Student: The site on this fimbrial operon regulator from Providencia includes the sequence's only tryptophan. How does the antibody Fv meet it?

Target: MKMANDNNINENSVVMRTAKYLRLSRVEKSLTGTDLGKLLNLSQQQISRYENGQSAISINSLEAYLKVLGKNWMDYFDSVILGNEN

Starting Fv: VH: QVQLQQSGPRLVRPSQTLSLTCAISGDSISGLFTVWSWIRQSPSRGLEWLGRTYYVEGWRNDYAVSVKSRITVNPDTSRNQFTLQLNSVTPEDTALYYCARFAYDIESEVREFHVYWGQGTLVTVSS VL: QSALTQPASVSGSPGQSITISCTGTSSDFGANTLVNWYQQHPDKAPKVLLRETSERASGVSSRFSGSKSGNTASLTISGLQAEDQADYHCSSIAKNKELVFGGGTKLTVL

This is the structural model for those sequences.
């Protein structure tokens, strides 16, 4: 659990917006965390940590994630950086 | 530390082009998840975003609808700077102009949204 | 044509708490829309105070807090001090991806 237990503070961060974006993009593809783990050569546990915002994701790992999910950098940028929602 | 240093003329005649430059030190203009914006401020309109440039699979620009027909924002990677050109100015374009850096660090456990502002340039549009 | 409406001015006495509102339309400023707050002293550039609705920027006192309910974001300053006298601006990214600002609020500390 994040140290600031106000759901607005922790839910609004770029890490949390990235995590949510990755999870929604996976669900959109009808993949389980285990399915995606196989495609990315990651454990389901690591998928879960990224998608819950418990681990920061490197740029290289994020790129691989996006590719498998059929997203490009502009899709990510529009949703997470230029997005207006958490 | 990132710094934004503005330059450009302070007096522009009506119908001419307002041109400003923002030089960047301490960061690359091509930085990932970084947006370089021009914002102006006047007593009548407050803070007004004009446009931005950023690099995502190529250089991209977005411009405010209110100035879209007159504005160009250009990155210059060789000089690590970006410019504002606003054509066909009128006295209503008189304002304090700022460049600004909006940046996100997605690799750090400490998430930081950083906004760095230039020092501001008061541009008067007058005969 | 700012989509975000702020009161033109608010005032308070040292030690009091005050709240500055920022209201937008439900279509462009819904419950989940993120809001930034900037503090601007005379003759200075704006400085980020709160980001992403409620997250304080580095070095910002815990006397500053933010929240949002429906279409209205709020900046609350507790324990007012003379140095809090400044202009305060809210900001968000609209659905068309434009960065928008509220009209600004002048805070006077009496």
């Amino acid at each position: 659990m994040k140290m600031a237990n106000d759901n607005n503070i922790n839910e609004n961060s770029v890490v949390m917006r990235t995590a949510k974006y990755l999870r929604l993009s996976r669900v959109e593809k009808s993949l389980t965390g285990t399915d995606l783990g196989k495609l990315l050569n990651l454990s389901q546990q690591q998928i879960s940590r990224y998608e819950n915002g418990q681990s920061a994701i490197s740029i290289n790992s994020l790129e691989a994630y996006l590719k498998v999910l059929g997203k490009n950098w502009m899709d990510y940028f529009d949703s997470v950086i230029l997005g207006n929602e958490n | 530390q990132v710094q934004l240093q503005q330059s450009g003329p302070r007096l522009v005649r009506p119908s001419q082009t307002l041109s400003l430059t923002c030089a960047i030190s301490g960061d690359s203009i091509s930085g990932l998840f970084t947006v370089w914006s021009w914002i102006r401020q006047s007593p009548s309109r407050g803070l007004e975003w004009l446009g931005r440039t950023y690099y995502v699979e190529g250089w991209r620009n977005d411009y405010a609808v209110s100035v879209k027909s007159r504005i160009t924002v250009n990155p210059d990677t060789s000089r690590n700077q970006f410019t504002l050109q606003l054509n066909s100015v009128t006295p209503e374009d008189t304002a304090l102009y700022y460049c600004a850096r909006f940046a996100y660090d997605i690799e750090s456990e400490v998430r930081e949204f950083h906004v760095y502002w230039g020092q501001g340039t008061l541009v008067t549009v007058s005969s | 044509q700012s989509a975000l409406t702020q009161p033109a001015s608010v005032s308070g006495s040292p030690g009091q708490s005050i709240t500055i509102s920022c209201t937008g339309t439900s279509s462009d400023f819904g419950a989940n829309t993120l809001v930034n707050w900037y503090q601007q002293h005379p003759d200075k550039a704006p400085k980020v105070l709160l980001r992403e609705t409620s997250e304080r920027a580095s070095g910002v006192s815990s006397r500053f807090s933010g929240s949002k309910s429906g279409n209205t974001a709020s900046l609350t300053i507790s324990g007012l001090q003379a140095e809090d006298q400044a202009d305060y601006h809210c900001s968000s990214i609209a659905k068309n991806k434009e960065l928008v600002f509220g009209g600004g609020t002048k805070l006077t500390v009496l």

Tutor: Heavy-chain Phe33 and Val56 lie against the target's Trp73 and nearby Phe77, while the light chain reaches loops near both ends of the target. Numbering is sequential along each chain. All structures and binding effects here come from computation rather than measurement.

Student: Call the best design so far the parent. Does swapping heavy-chain valine 35 to phenylalanine and arginine 60 to leucine help or hurt?

Tutor: It is predicted to hurt. The phenylalanine extends valine's contact with target Phe77 to Ile81 and Leu82, and the leucine keeps arginine's contact with target Met74. However, light-chain Lys97 loses its hydrogen bond to the target's Asp78 backbone. Either swap could be responsible.

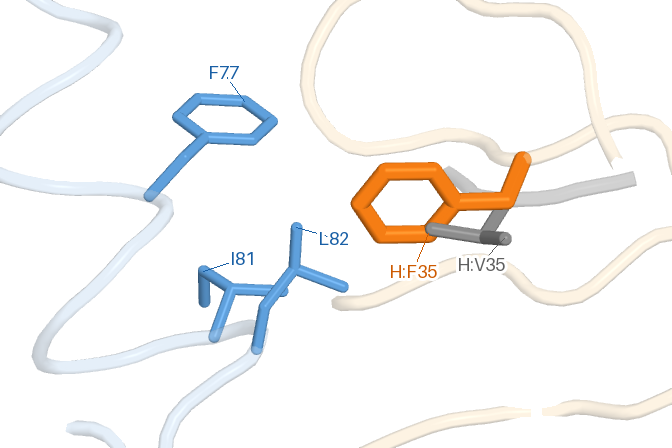
Heavy-chain valine 35 (gray) to phenylalanine (orange), with target Phe77, Ile81 and Leu82 (blue). In every panel, a dashed line is a polar contact in that particular model; the description keeps to bonds found in a majority of the models.

Student: Evaluate heavy-chain valine 35 to proline with arginine 111 to asparagine.

Tutor: Predicted affinity decreases. Proline only grazes target Phe77, where valine rests, while asparagine keeps target Val15 and adds Asn12. Proline may disturb the local backbone, but this mutant doesn't separate the swaps.

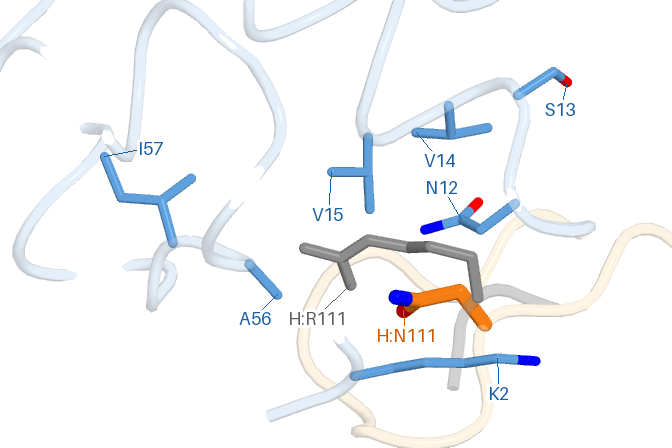
Heavy-chain arginine 111 to asparagine, with target residues including Asn12, Val14 and Val15.

Student: Do heavy-chain glutamate 107 to aspartate and arginine 111 to proline make a weaker binder?

Tutor: Not weaker, just about equivalent, as modelled. The shorter aspartate loses glutamate's hydrogen bond to the target's Ile59 backbone and most contact there. Proline still covers target Val15, and light-chain Glu55 picks up target Asn10, perhaps compensating.

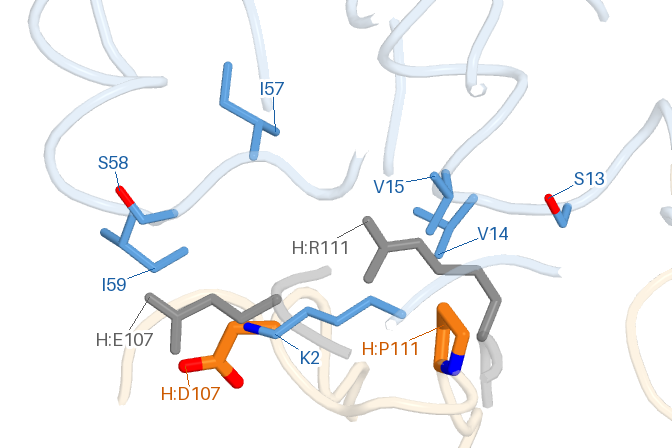
Heavy-chain glutamate 107 to aspartate and arginine 111 to proline, near target Val15, Ser58 and Ile59.

Student: Does heavy-chain valine 110 to glutamate push affinity up or down?

Tutor: Neither direction, the prediction suggests. Valine has no lasting contact, and glutamate merely brushes target Lys2. Light-chain Ser54 and Glu55 engage target Asn10, without apparent benefit.

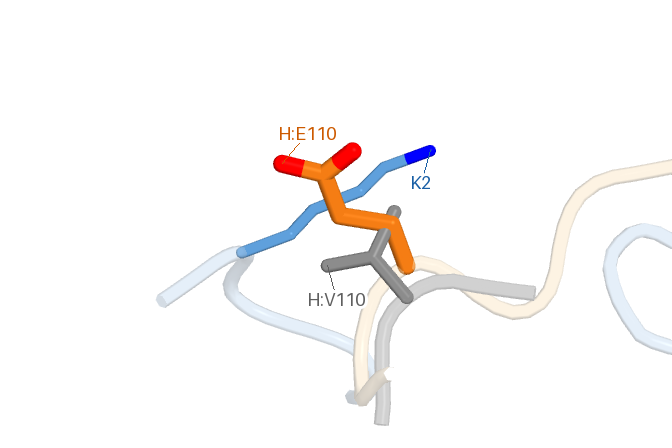
Heavy-chain valine 110 to glutamate, with target Lys2.

Student: Does heavy-chain valine 35 to alanine, with tyrosine 54 to phenylalanine, help or hurt?

Tutor: It hurts predicted binding. Alanine no longer reaches target Phe77, whereas phenylalanine preserves tyrosine's contacts with target Met74 and Phe77. Three mutants replacing this valine fare worse, suggesting its branched shape fits well, though each carries another swap.

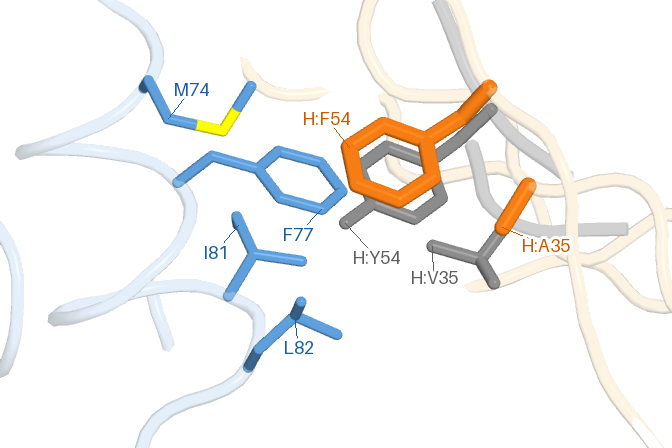
Heavy-chain tyrosine 54 to phenylalanine and valine 35 to alanine, with target Met74, Phe77, Ile81 and Leu82.

Student: What is the effect of heavy-chain valine 110 to glutamate together with light-chain asparagine 32 to leucine?

Tutor: Computed affinity increases, and this mutant becomes the parent. Asparagine skims target Asn84, Glu85 and Asn86, and leucine skims only Asn84, but the backbones of light-chain Thr33 and Leu34 now hydrogen-bond to that residue. Since the glutamate alone changes little, the leucine seems to matter, perhaps by repositioning its loop.

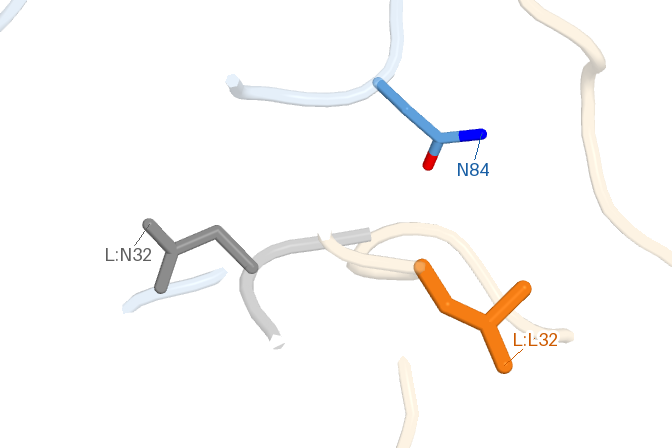
Light-chain asparagine 32 to leucine beside target Asn84, with the old binder overlaid on the new pose.

Student: I wonder whether heavy-chain valine 56 to tyrosine weakens binding.

Tutor: Yes, a weaker binder is expected. Valine nestles among target Trp73, Met74 and Phe77; tyrosine meets Asn72 and Trp73 instead, and the pose shifts. Heavy-chain Tyr54 leaves target Phe77, and heavy-chain Glu57 loses its hydrogen bond to the target's Trp73 backbone. The ring is probably too bulky here.

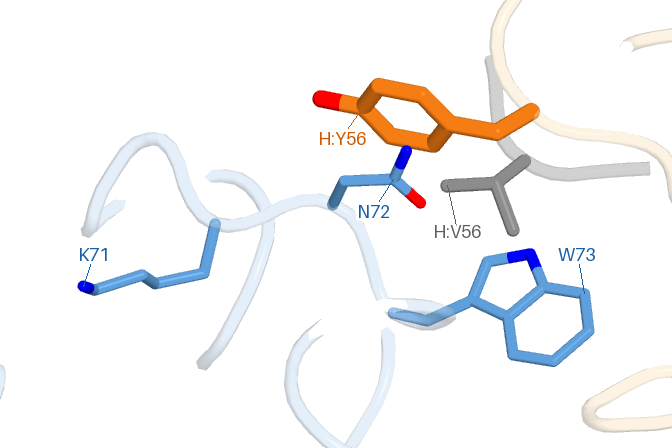
Heavy-chain valine 56 to tyrosine near target Lys71, Asn72 and Trp73, with the old binder overlaid on the new pose.

Student: Which way does affinity go with heavy-chain tyrosine 104 to methionine and light-chain lysine 97 to tyrosine?

Tutor: Far down, by prediction. In the parent, the tyrosine lies against target Val14 and Ile81, while the lysine touches target Leu82 and hydrogen-bonds to the Asp78 backbone. The mutant cannot be placed reliably, so there are no new contacts to show which loss matters.

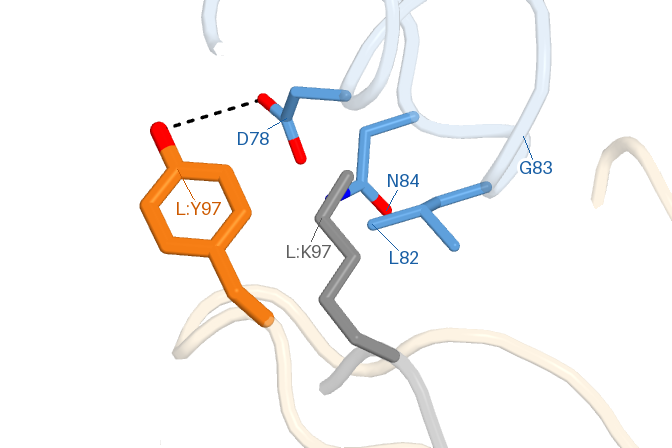
Light-chain lysine 97 to tyrosine, with target Asp78, Leu82, Gly83 and Asn84.

Student: Does heavy-chain glutamate 57 to tryptophan help or hurt?

Tutor: It hurts modelled binding badly. Glutamate sits against target Trp73 and hydrogen-bonds to its backbone; with tryptophan, no trustworthy arrangement emerges. Its large double ring has no oxygen to accept that bond, which may explain the drop.

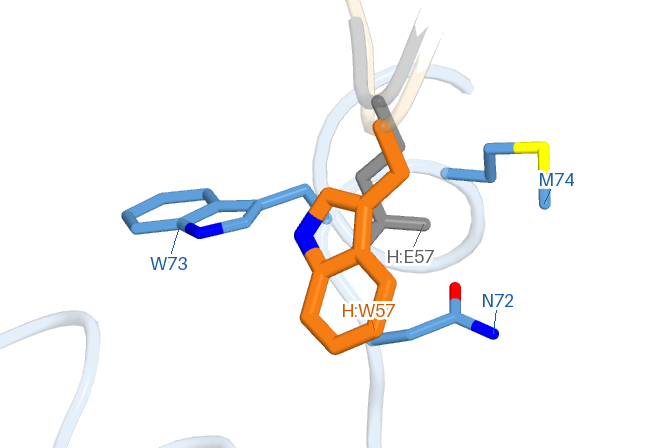
Heavy-chain glutamate 57 to tryptophan, with target Asn72, Trp73 and Met74.

Student: Evaluate light-chain leucine 34 to tryptophan.

Tutor: There is no discernible effect on predicted affinity. Tryptophan keeps leucine's contacts with target Arg17 and Asn84, adding Asn12 and a hydrogen bond to the Gly83 backbone. Meanwhile heavy-chain Glu107 loses its bond to the target's Ile59 backbone, so gains and losses may cancel. The parent stays.

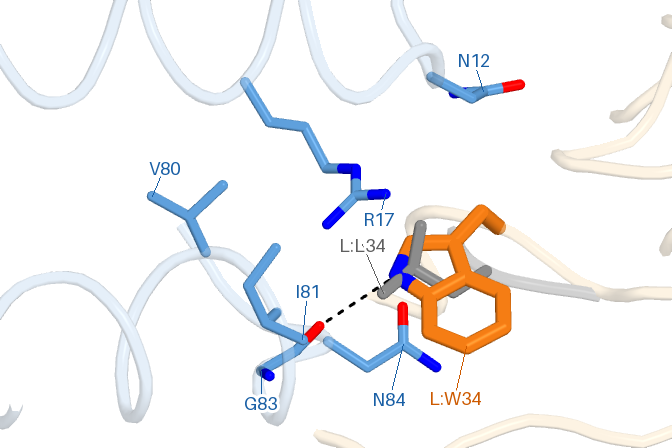
Light-chain leucine 34 to tryptophan, near target Asn12, Arg17, Gly83 and Asn84.

Student: Can you tell me whether light-chain threonine 53 to valine makes a weaker binder?

Tutor: Not weaker; it is predicted to be stronger, and the swap joins the parent. Replacing a hydroxyl with a methyl turns a glancing contact with target Asn12 into a snug one. Heavy-chain Tyr104 and Arg111 also gain hydrogen bonds, to target Arg17 and the Ile57 backbone respectively, although heavy-chain Glu107 loses its own. The benefit may come from this broader adjustment.

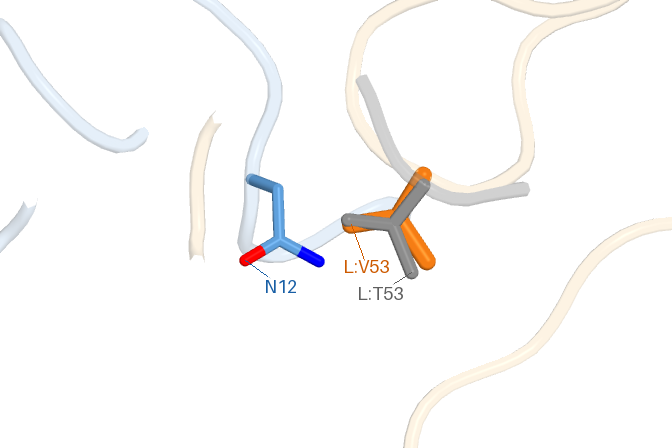
Light-chain threonine 53 to valine, with target Asn12.

Student: In your opinion, does light-chain lysine 97 to arginine push affinity up or down?

Tutor: Neither, it seems from the model. Lysine hydrogen-bonds to the backbones of target Asp78 and Leu82. Arginine trades the Leu82 bond for a salt bridge with Asp78, apparently an even exchange, so the parent keeps lysine.

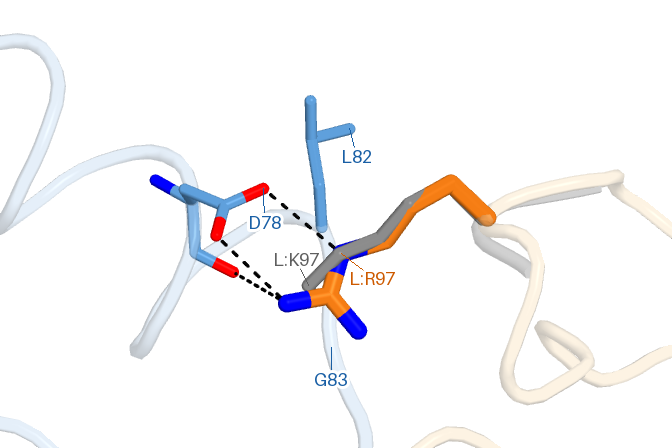
Light-chain lysine 97 to arginine, with target Asp78, Leu82 and Gly83.

Student: Do light-chain serine 54 to leucine and glutamate 55 to valine help or hurt?

Tutor: They are expected to hurt. Both original residues hydrogen-bond to target Asn10, which the nonpolar side chains cannot do: leucine leans on it, and valine hardly reaches it. Heavy-chain Tyr104 and Arg111 also lose their hydrogen bonds, so the cost may be spread across the interface.

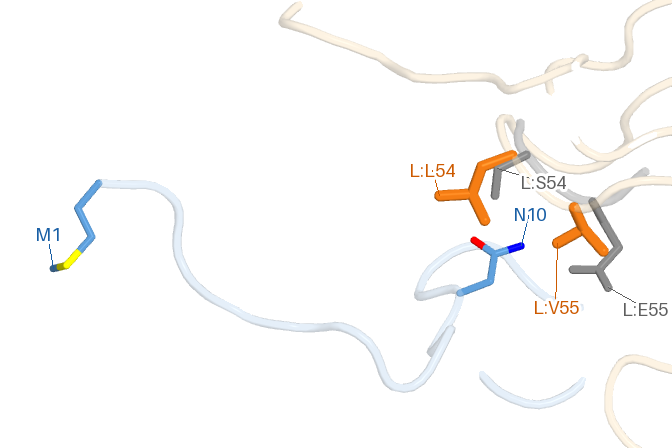
Light-chain serine 54 to leucine and glutamate 55 to valine, with target Met1 and Asn10.

Student: How does affinity respond to heavy-chain glutamate 57 to tyrosine with light-chain glutamate 55 to aspartate?

Tutor: Predicted affinity increases, and both swaps enter the parent. Tyrosine retains the contact and hydrogen bond with target Trp73 and adds Asn72. Unlike tryptophan, it offers a ring with an oxygen, which may suit this spot. The shorter aspartate gives up the hydrogen bond to target Asn10. Neither swap appears alone, so the credit belongs to the pair.

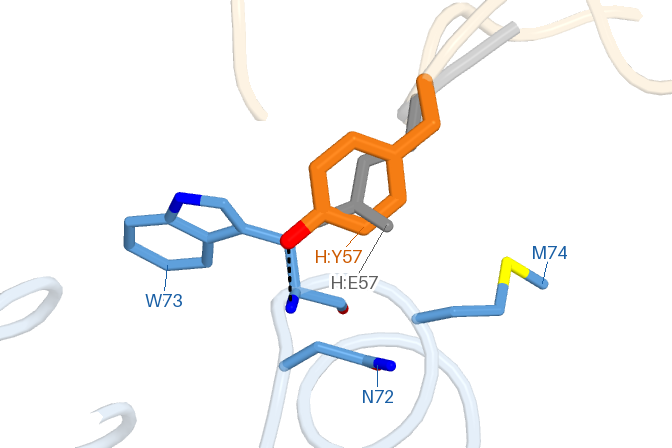
Heavy-chain glutamate 57 to tyrosine, with target Asn72, Trp73 and Met74.

Student: Would heavy-chain tyrosine 54 to leucine and arginine 111 to asparagine weaken the binder?

Tutor: Yes, it is computed to be far weaker. Leucine keeps target Phe77 but drops Met74 and Leu82. Asparagine loses arginine's hold on target Val14, Val15 and the Ile57 backbone, and heavy-chain Tyr57 loses its hydrogen bond too. Both replacements may simply lack reach.

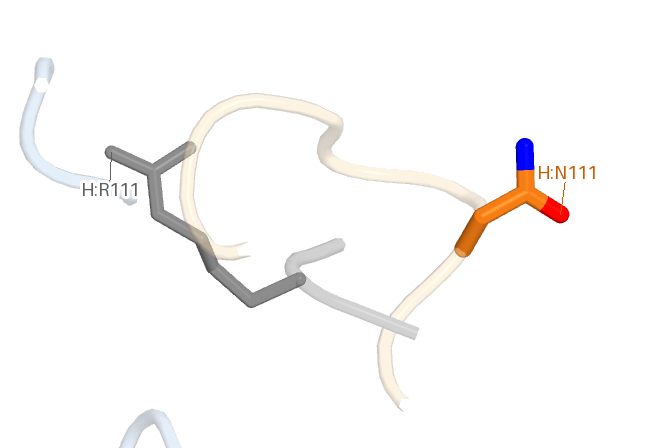
Heavy-chain arginine 111 to asparagine, with the old binder overlaid on the new pose.

Student: Which design comes out best overall?

Tutor: The current parent, which is predicted to bind far better than the start, with a confidently modelled interface. It carries heavy-chain Tyr57 and Glu110 and light-chain Leu32, Val53 and Asp55.

Its sequence: VH: QVQLQQSGPRLVRPSQTLSLTCAISGDSISGLFTVWSWIRQSPSRGLEWLGRTYYVYGWRNDYAVSVKSRITVNPDTSRNQFTLQLNSVTPEDTALYYCARFAYDIESEEREFHVYWGQGTLVTVSS VL: QSALTQPASVSGSPGQSITISCTGTSSDFGALTLVNWYQQHPDKAPKVLLREVSDRASGVSSRFSGSKSGNTASLTISGLQAEDQADYHCSSIAKNKELVFGGGTKLTVL

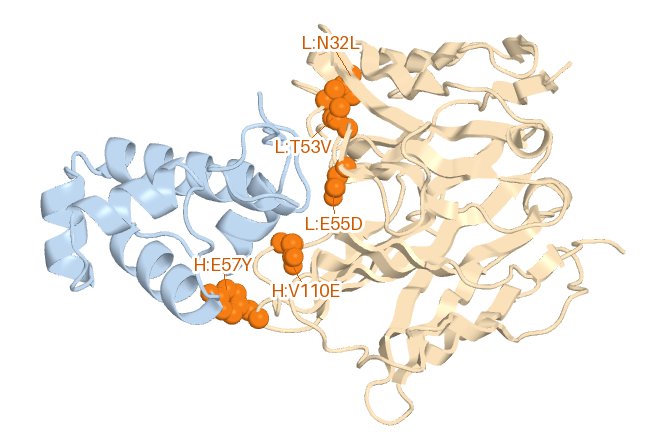
The whole final complex, with the target pale blue, the binder pale orange and side chains that differ from the start as orange spheres.

Student: So what does this target want from a binder?

Tutor: The predictions favor hydrophobic cover over the target's Trp73, Met74 and Phe77: rings at heavy-chain 33 and 54, and compact valines at heavy-chain 56 and probably 35. Heavy-chain 57 suits a side chain that hydrogen-bonds to the target's Trp73 backbone, such as tyrosine. Heavy-chain Tyr104 and Arg111 combine packing around target Val14 with hydrogen bonds, though one paired mutant tolerates proline at 111.

On the light chain, they favor backbone hydrogen bonds to target Asn84, valine at 53 against target Asn12, and a long, positive side chain at 97 near target Asp78. They argue against tyrosine at heavy-chain 56, tryptophan at heavy-chain 57, shortening heavy-chain 54 and 111 together, replacing heavy-chain 104 and light-chain 97 with methionine and tyrosine, and making light-chain 54 and 55 both nonpolar.